# An antibody Fv against the charged face of KhpA

The site on KhpA, a bacterial RNA-binding protein, poses a problem of mixed charge. Its exposed strands and neighbouring helices carry many acidic side chains, interspersed with arginine and lysine, so a binder residue that reaches for an opposite charge can easily land beside a like one.

Target sequence: MKSLTEYIARSLVEHPDEVDVREYRHGGRVTLELQVAKDDMGRVIGKGGRVANAIRNLLRVTAEREGLQVTLDVIEP

Starting Fv: VH: QVQLQQWGAGLLKPSETLSLTCAVYGGSISDGYLSWIRQPPGKGLEWIGEINYSGFTSYNPSLKSRVTMSVDTSKNQFSLKVSSVTAADTAVYFCARKDVRKPDSYVWGKGTTVTVSS VL: QSVLTQPPSASGTPGQRVSISCSGSSSNGGIDKVWWYQQLPGTAPKLLIFYNKKRPSGVPDRFSGSKSGTSASLAISGLRSEDEADYYCAARLSGTDVHVFGTGTKVTVL

In silico complex, binder last:
């Protein structure tokens, strides 16, 4: 899930080297923290949050196949 | 700006537990990724682990069975314990704090010398 | 255990360019995000480069970083006597939250 999030975010941004994903696991729950450059925030969130929600949907399908619950937090600078 | 002050026992016998504490000034533990790093005499740096405000940890796999990190948010402090020490644990131990929202804000403590002898 | 390989030493005369490599092995599964640190004798390490190539405020632009695949590089252009120090790379292992340091490089200014 971390690698998938990294791949998608790096494809969307102007500064792929500033994409930072951290994965925390507690039991059956996984939290992903996504950071991007300040001027890339709009690219990963998208209009009305549509991009971020699309990423969350992909992660949810992937997590369910492994019996896990996932949360994606996009960290604001 | 942010400063770290660290302390703990500097001389241990084999099998004892190493305990070090690091206090954060000019910033909050809640906004940081908190790390411990060590450097044996005349050798390079070795990452021990990282802990965040919520208590999630990541440890060096070679040390994981002996290492515990913790936070005390009321004192704005974080700590390292290494159990069952041997001479191989002799090193200078550094604490470090990286700001969650400012990735260029990465501050190190001055180090604590720990010697394990019989 | 995982380690990043650096040359043990590098040297140059004032004004020259010195480059330091940092290589992961295939057994590490790759590296992500590279940091570079300067350690002057008897002091704690100081951050020079984060996120492969970014400089913190106060770090001169004669320090530059790059990353390609499993390798990274630090370059010091316009070498000065105060640059004589130990230099370490660090990286997060790909697909994990585990960090590893490089073996270290002693830079000597001749």
């Amino acid at each position: 899930m971390k690698s998938l999030t990294e791949y998608i975010a790096r494809s969307l941004v102007e500064h792929p080297d500033e994409v930072d994903v951290r994965e925390y696991r507690h039991g059956g729950r996984v939290t992903l923290e996504l950071q991007v450059a300040k001027d890339d925030m709009g690219r990963v969130i998208g209009k009305g949050g549509r991009v971020a929600n699309a990423i969350r949907n992909l992660l949810r399908v992937t997590a369910e196949r492994e019996g896990l619950q996932v949360t994606l937090d996009v960290i604001e600078p | 700006q942010v400063q770290l002050q660290q302390w703990g026992a500097g001389l241990l016998k084999p099998s004892e537990t190493l305990s070090l504490t690091c206090a954060v000034y000019g910033g909050s533990i809640s906004d940081g990724y908190l790390s411990w790093i060590r450097q044996p005499p005349g050798k390079g740096l070795e990452w021990i682990g990282e802990i965040n405000y919520s208590g999630f940890t990541s440890y060096n796999p070679s040390l994981k069975s002996r290492v515990t990190m913790s936070v005390d948010t009321s004192k704005n402090q974080f700590s390292l314990k290494v159990s069952s020490v041997t001479a191989a644990d002799t090193a200078v131990y550094f604490c470090a704090r990286k700001d969650v929202r400012k990735p260029d804000s990465y501050v190190w403590g001055k180090g604590t010398t720990v010697t394990v002898s019989s | 255990q995982s380690v990043l390989t650096q040359p043990p030493s590098a040297s140059g005369t004032p004004g020259q360019r010195v480059s330091i490599s940092c290589s992961g092995s295939s057994s590490n599964g790759g590296i992500d995000k590279v940091w570079w640190y300067q350690q002057l004798p008897g002091t704690a390490p100081k951050l020079l480069i984060f996120y492969n190539k970014k400089r913190p405020s106060g770090v001169p632009d004669r320090f530059s970083g790059s990353k390609s695949g499993t390798s990274a590089s630090l370059a010091i252009s316009g070498l000065r006597s105060e640059d004589e120090a130990d230099y370490y790379c660090a990286a997060r292992l790909s697909g994990t939250d585990v960090h590893v340091f490089g073996t270290g490089t002693k830079v000597t200014v001749l």

Every structure here is computed, and every binding outcome is inferred from those models rather than measured. Binder residues are marked HC for the heavy chain or LC for the light chain, and unmarked residues belong to the target. Numbering is sequential along each chain. Each mutant is built on the parent, the best design so far, and compared with it.

## The LC loops and their charged partners

Once LC D32G and LC R92Y are in the sequence, predicted affinity is far lower. In the parent, LC D32 in CDR-L1 forms a salt bridge with target R10, while LC R92 in CDR-L3 pairs with D20 and hydrogen-bonds to the V21 backbone. Both also sit near like charges, but the mutant has no reliable placement on the target. The lost pairings may outweigh any relief of repulsion, though neither swap is tested alone.

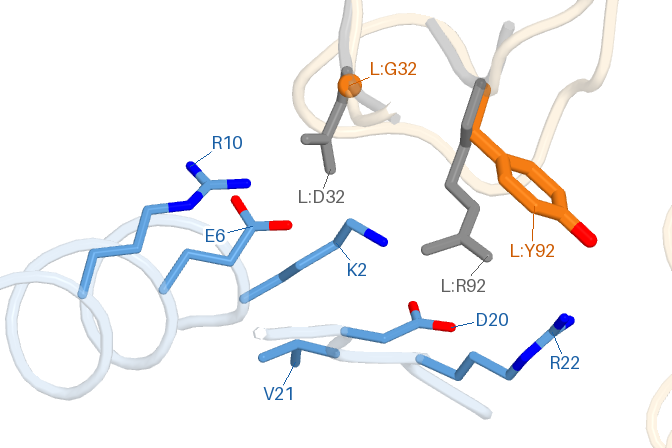
LC R92Y and LC D32G on the parent's pose, with old side chains gray, new ones orange, and target residues including E6, R10, D20 and R22 blue. The close-ups each come from a single predicted structure, whose polar contacts are dashed; the discussion ignores those that don't recur across predictions.

Within the binder, the LC D97N swap increases predicted affinity. This CDR-L3 position gives up a salt bridge with target K2, keeps its hydrogen bond to the E23 backbone and now rests against Y24. A neutral amide, able to donate as well as accept hydrogen bonds, plausibly suits that backbone better than a carboxylate. This mutant becomes the parent.

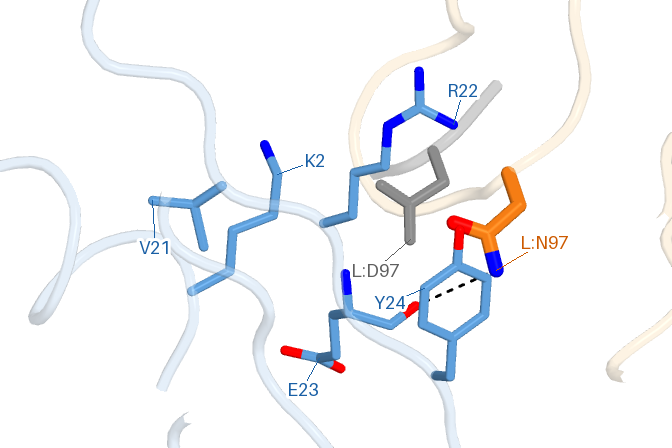
LC D97N beside target K2, E23 and Y24.

With HC Y33F, HC R101T, LC K33Q and LC R92G included, the binder is expected to fall far short of the parent. The swaps remove the side-chain groups that bond, respectively, to target E33, the E76 backbone, the V19 backbone and D20. No dependable complex emerges, and the cost cannot be divided among them.

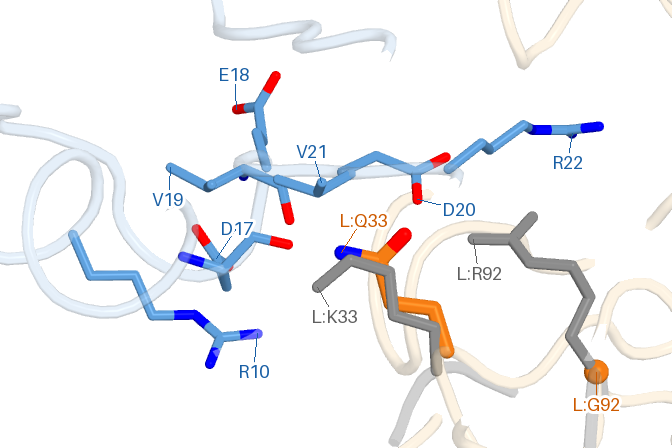
LC K33Q and LC R92G on the parent's pose, near target R10, V19, D20 and R22.

## Around target R22 and D20

Introducing HC E50P sharply lowers predicted binding. The parent's glutamate, in CDR-H2, forms a salt bridge with target R22. Proline removes the charge and may also distort the local backbone, either of which could explain why the mutant finds no settled binding position.

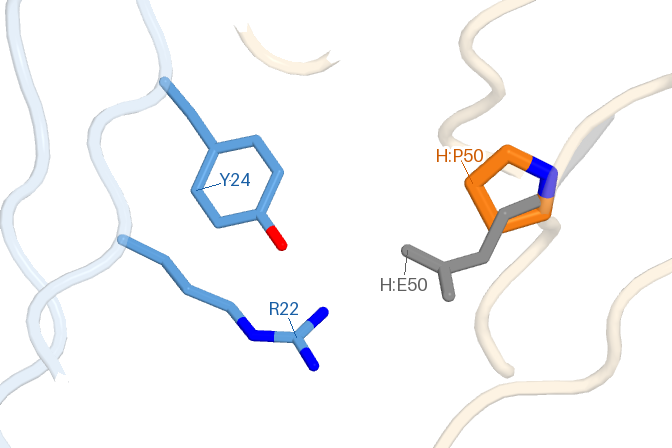
HC E50P on the parent's pose, beside target R22 and Y24.

With HC E50M and LC Y51F in place, modelled engagement is far worse than the parent's. Methionine cannot form the salt bridge to R22. In CDR-L2, phenylalanine keeps the ring that lies against E18 and D20 but lacks the hydroxyl for hydrogen bonding to D20. The mutant cannot be placed with confidence, and either loss could be responsible.

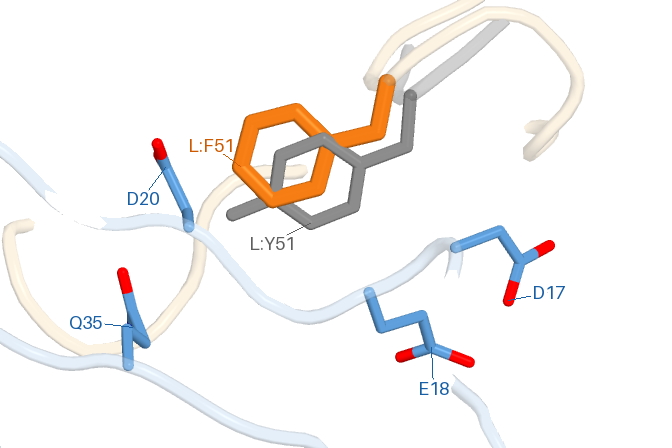
LC Y51F on the parent's pose, with target D17, E18, D20 and Q35.

## The flanks at target D73 and R10

Once HC G32A, HC S54R, HC K102R and LC K33L are in the sequence, predicted affinity is higher. HC R54, in CDR-H2, forms a salt bridge with target D73 where serine had no lasting contact. LC L33 still leans on D20, and sheds both the lysine's hydrogen bond to the V19 backbone and its positive charge near R10. HC A32 and HC R102 make no stable contact.

The new pairing and the relieved repulsion are plausible contributors, as are salt bridges that appear from HC K98 to D20 and from LC D32 to K2, but no swap is isolated. All four are carried forward.

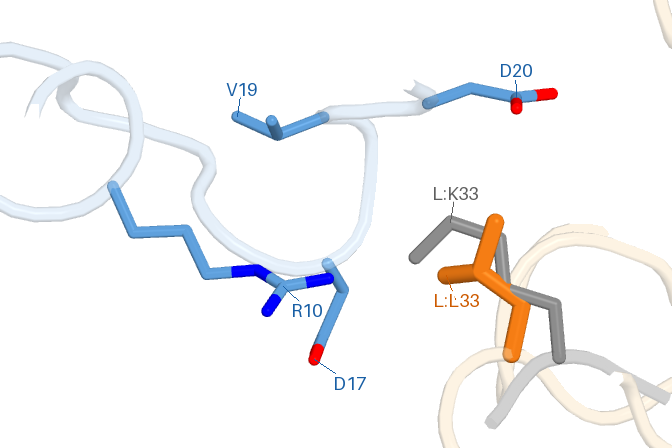
LC K33L with target R10, D17, V19 and D20.

## Polar contacts from target D17 to E23

The LC N97K swap greatly decreases predicted affinity. The parent's asparagine hydrogen-bonds to the E23 backbone, whereas the mutant has no well-defined bound arrangement. Lysine is probably too long for that bond, and it brings positive charge toward K2 and R22. The neutral amide thus fares better than either charged residue tried here.

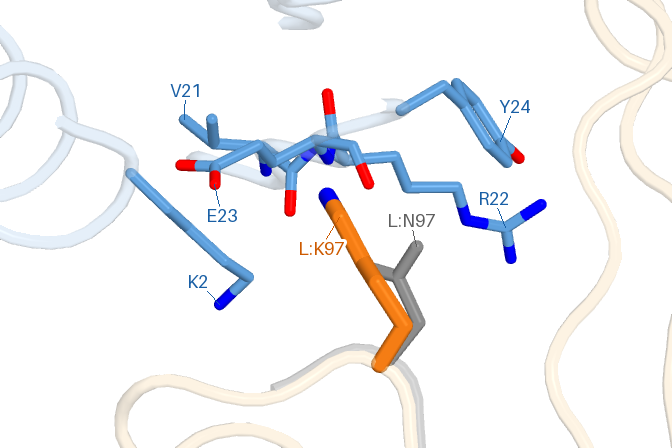
LC N97K on the parent's pose, near target K2, R22 and E23.

As long as HC Y33E is included, the binder is predicted to underperform the parent. The CDR-H1 tyrosine lies against R22 and hydrogen-bonds to target E33. Glutamate trades these for a salt bridge to R22, while the bridges from HC E50 to R22 and HC K98 to D20 disappear. The new acid seems to compete for an arginine that already has a partner.

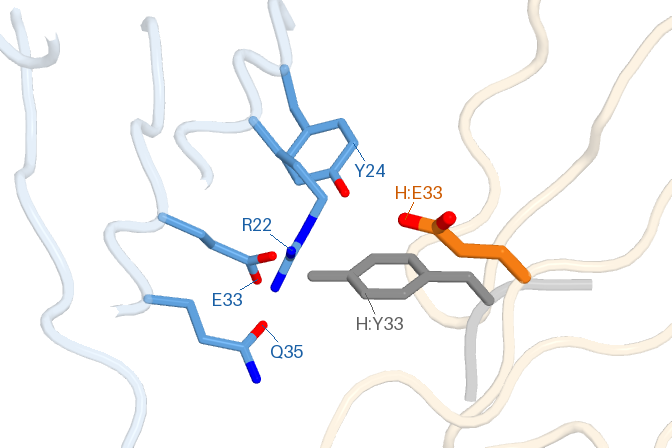
HC Y33E with target R22, Y24, E33 and Q35.

Introducing LC N52D lowers predicted binding by a wide margin. The CDR-L2 asparagine hydrogen-bonds to target D17, while aspartate holds no steady contact, probably because the two carboxylates repel. New contacts elsewhere, from HC Y53 to D73 and I75 and from HC V100 to I75, do not compensate.

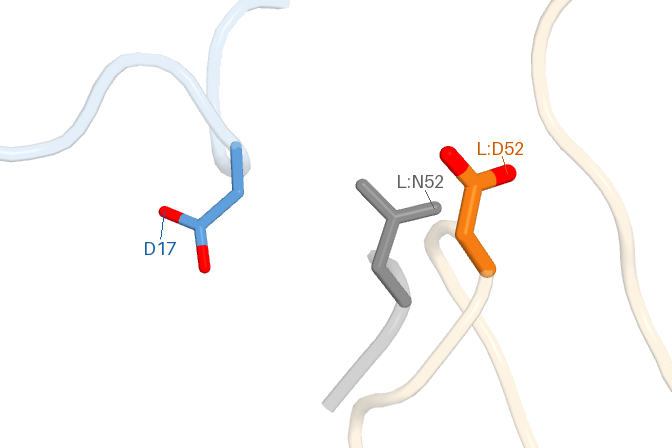
LC N52D beside target D17.

With HC E50W in place, the target is engaged far worse in the prediction, and no trustworthy complex forms. Tryptophan cannot reproduce the glutamate's salt bridge with R22, and its bulk may crowd the residues around that arginine.

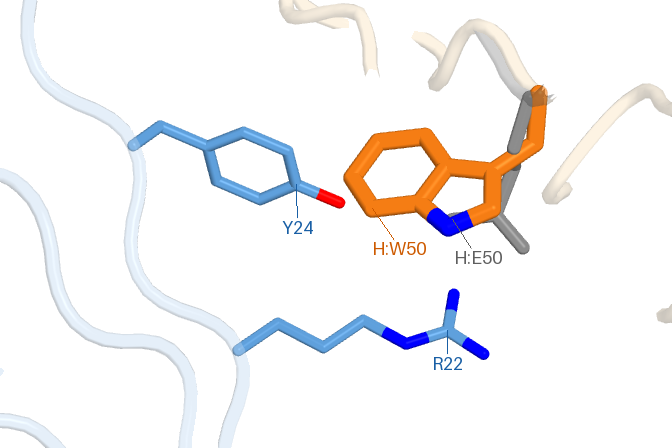
HC E50W on the parent's pose, with target R22 and Y24.

## CDR-L3 and the adjoining HC loops

Once LC H99L is in the sequence, computed affinity is higher. Neither histidine nor leucine at this CDR-L3 position has a persistent contact with the target, so the contacts do not explain the gain. An effect on the loop's own packing is possible. The swap joins the parent.

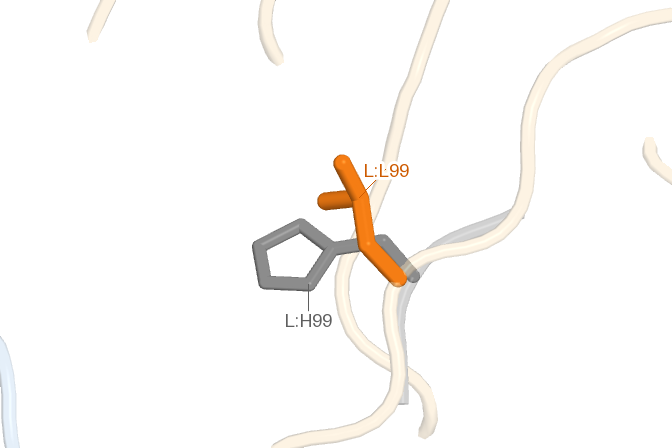
LC H99L, with no target residue close enough to draw.

Made in this new parent, the HC E50W swap again greatly decreases predicted affinity. The acidic partner for R22 is gone, and the binding position is once more unresolved. LC L99 evidently does not offset that change.

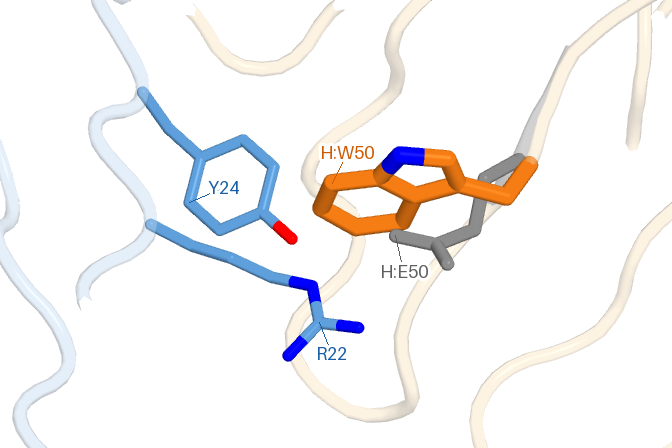
HC E50W laid onto the current parent's pose, beside target R22 and Y24.

As long as HC Y33L, HC F56I, LC R92H and LC N97D are included, the binder is expected to trail the parent badly. The HC swaps remove the ring against R22 and the ring covering Y24, H26 and T31. Histidine is unlikely to sustain the salt bridge from LC R92 to D20, and LC N97D undoes an earlier gain. With no credible model of the complex, their shares remain unknown.

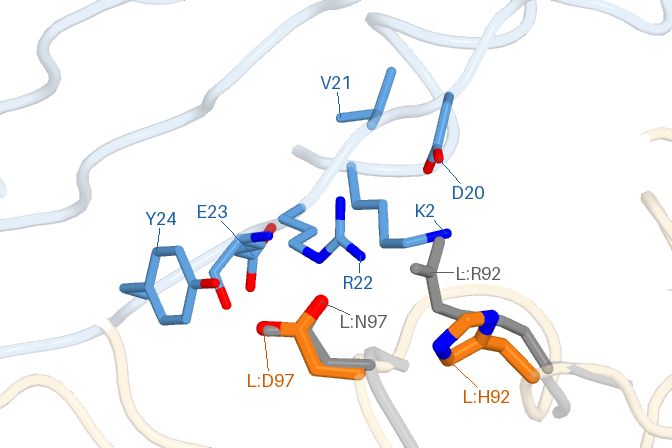
LC R92H and LC N97D on the parent's pose, near target K2, D20, R22 and E23.

## CDR-H3 and the edges of the interface

Introducing HC K98Q leaves predicted binding about where it was. The CDR-H3 lysine pairs with D20 but sits close to the positive R22. Glutamine gives up the pairing and hydrogen-bonds to R22 instead. These changes, with some reshuffled contacts elsewhere, appear to cancel, and the parent keeps its lysine.

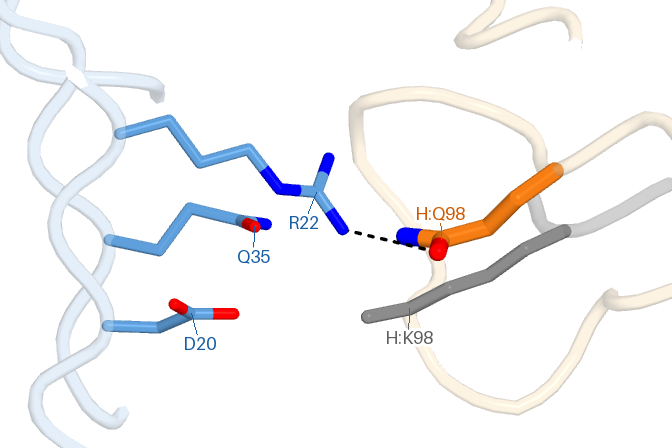
HC K98Q with target D20, R22 and Q35.

With HC R102K and LC L93Y in place, modelled engagement is worse than the parent's. Neither position holds on to the target before or after. The links from HC K98 to D20 and LC N52 to D17 are lost, while HC E50 and HC Y53 gain contacts. Much the same shift accompanies HC K98Q without penalty, so the contacts leave this decline unexplained.

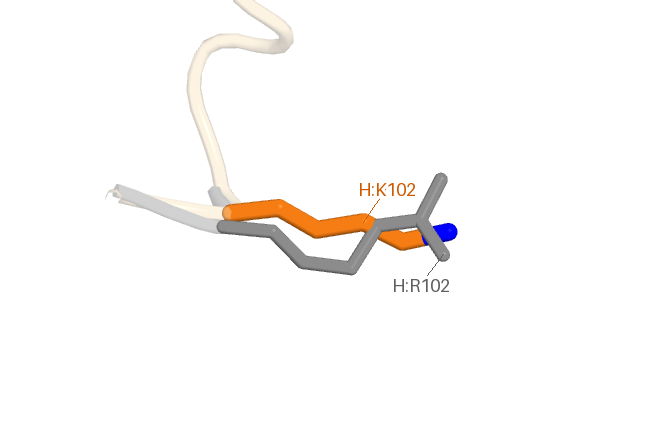
HC R102K, with no target residue within drawing range.

Once LC G95W is in the sequence, predicted affinity is lower. Glycine only grazes target K2 and S3, and tryptophan does no more despite its size. The links from HC K98 to D20 and LC N52 to D17 again drop out. CDR-L3 may depend on glycine's backbone freedom, though the contacts do not establish this.

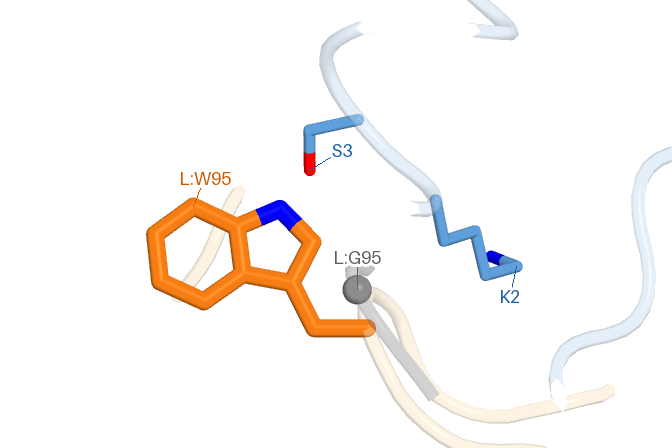
LC G95W beside target K2 and S3.

Together, the HC A32G and HC Y106E swaps increase predicted affinity. The first restores the starting glycine in CDR-H1, and the second adds an acid to CDR-H3. Neither position makes steady contact before or after, and the bridge from HC K98 to D20 is lost, so any benefit is presumably indirect and belongs to the pair. Both are carried forward.

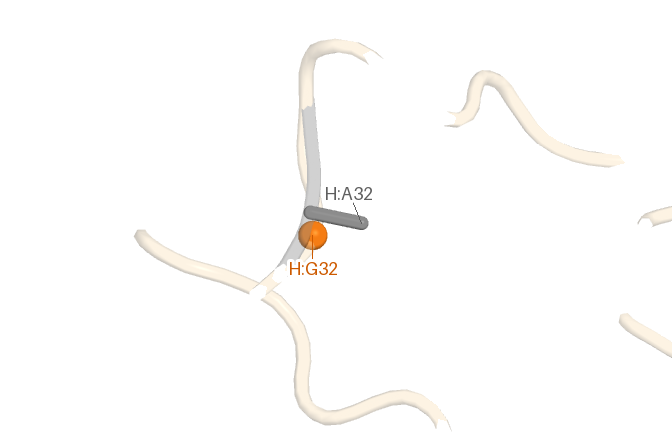
HC A32G, with no target residue near enough to show.

With HC I29V included, the binder is predicted to track the parent closely. This CDR-H1 position has no sustained target contact with either side chain, and trimming one carbon apparently matters little. The parent keeps its isoleucine.

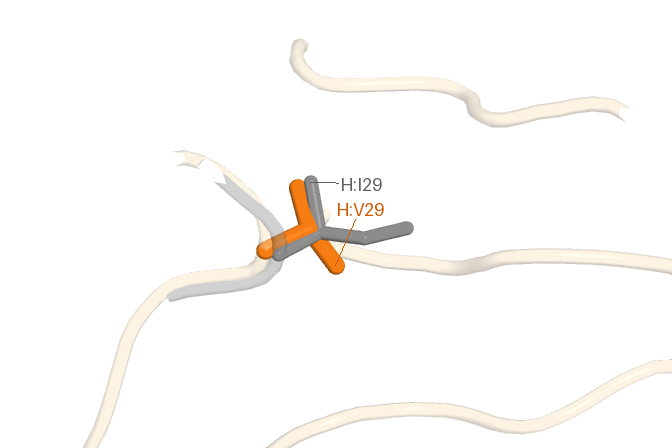
HC I29V, with no target residue close enough to draw.

## The whole interface

The best design overall carries HC S54R, HC K102R, HC Y106E, LC K33L, LC D97N and LC H99L. It is predicted to bind far better than the starting Fv, and its interface is modelled with confidence.

Final Fv: VH: QVQLQQWGAGLLKPSETLSLTCAVYGGSISDGYLSWIRQPPGKGLEWIGEINYRGFTSYNPSLKSRVTMSVDTSKNQFSLKVSSVTAADTAVYFCARKDVRRPDSEVWGKGTTVTVSS VL: QSVLTQPPSASGTPGQRVSISCSGSSSNGGIDLVWWYQQLPGTAPKLLIFYNKKRPSGVPDRFSGSKSGTSASLAISGLRSEDEADYYCAARLSGTNVLVFGTGTKVTVL

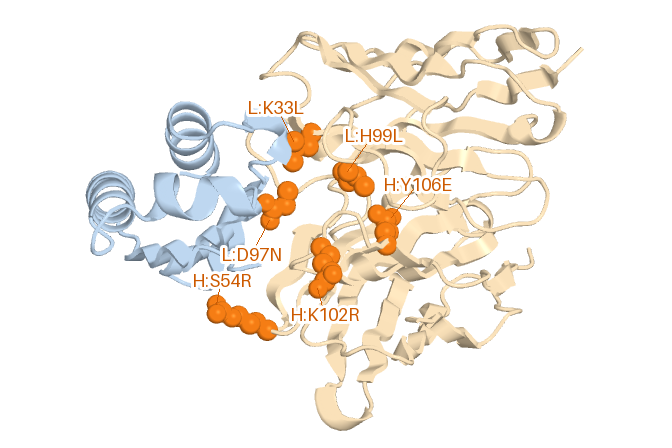
The whole final complex, with the target pale blue, the binder pale orange, and side chains that differ from the start as orange spheres.

The predictions favor a binder organised around target R22 and D20. For R22, that means an acid at HC 50 and a tyrosine at HC 33, whose ring lies against the arginine while its hydroxyl reaches target E33. D20 is met by LC R92 and LC Y51. Every mutant that changes either of these fares far worse, although always in company with other swaps.

Neutral amides are favored at LC 52, facing D17, and at LC 97, facing the E23 backbone. Further out, the best model has an aromatic ring at HC 56 over Y24, H26 and T31, leucine at LC 33 against D20, and HC V100 and HC R101 along I75 to P77. It also matches charges at the rim: HC R54 with D73, LC K53 with D17, LC K54 with E18 and LC D32 with R10. None of these outer contacts is tested alone. Positions off the contact surface also deserve attention, since leucine at LC 99 improves predicted binding by itself.

The predictions argue against replacing the acid at HC 50, adding a competing acid at HC 33, pointing an acid at D17, or putting either charge at LC 97 or tryptophan at LC 95. On this surface they tend to favor a charge where it has a clear opposite partner, and a neutral side chain where the partner is backbone.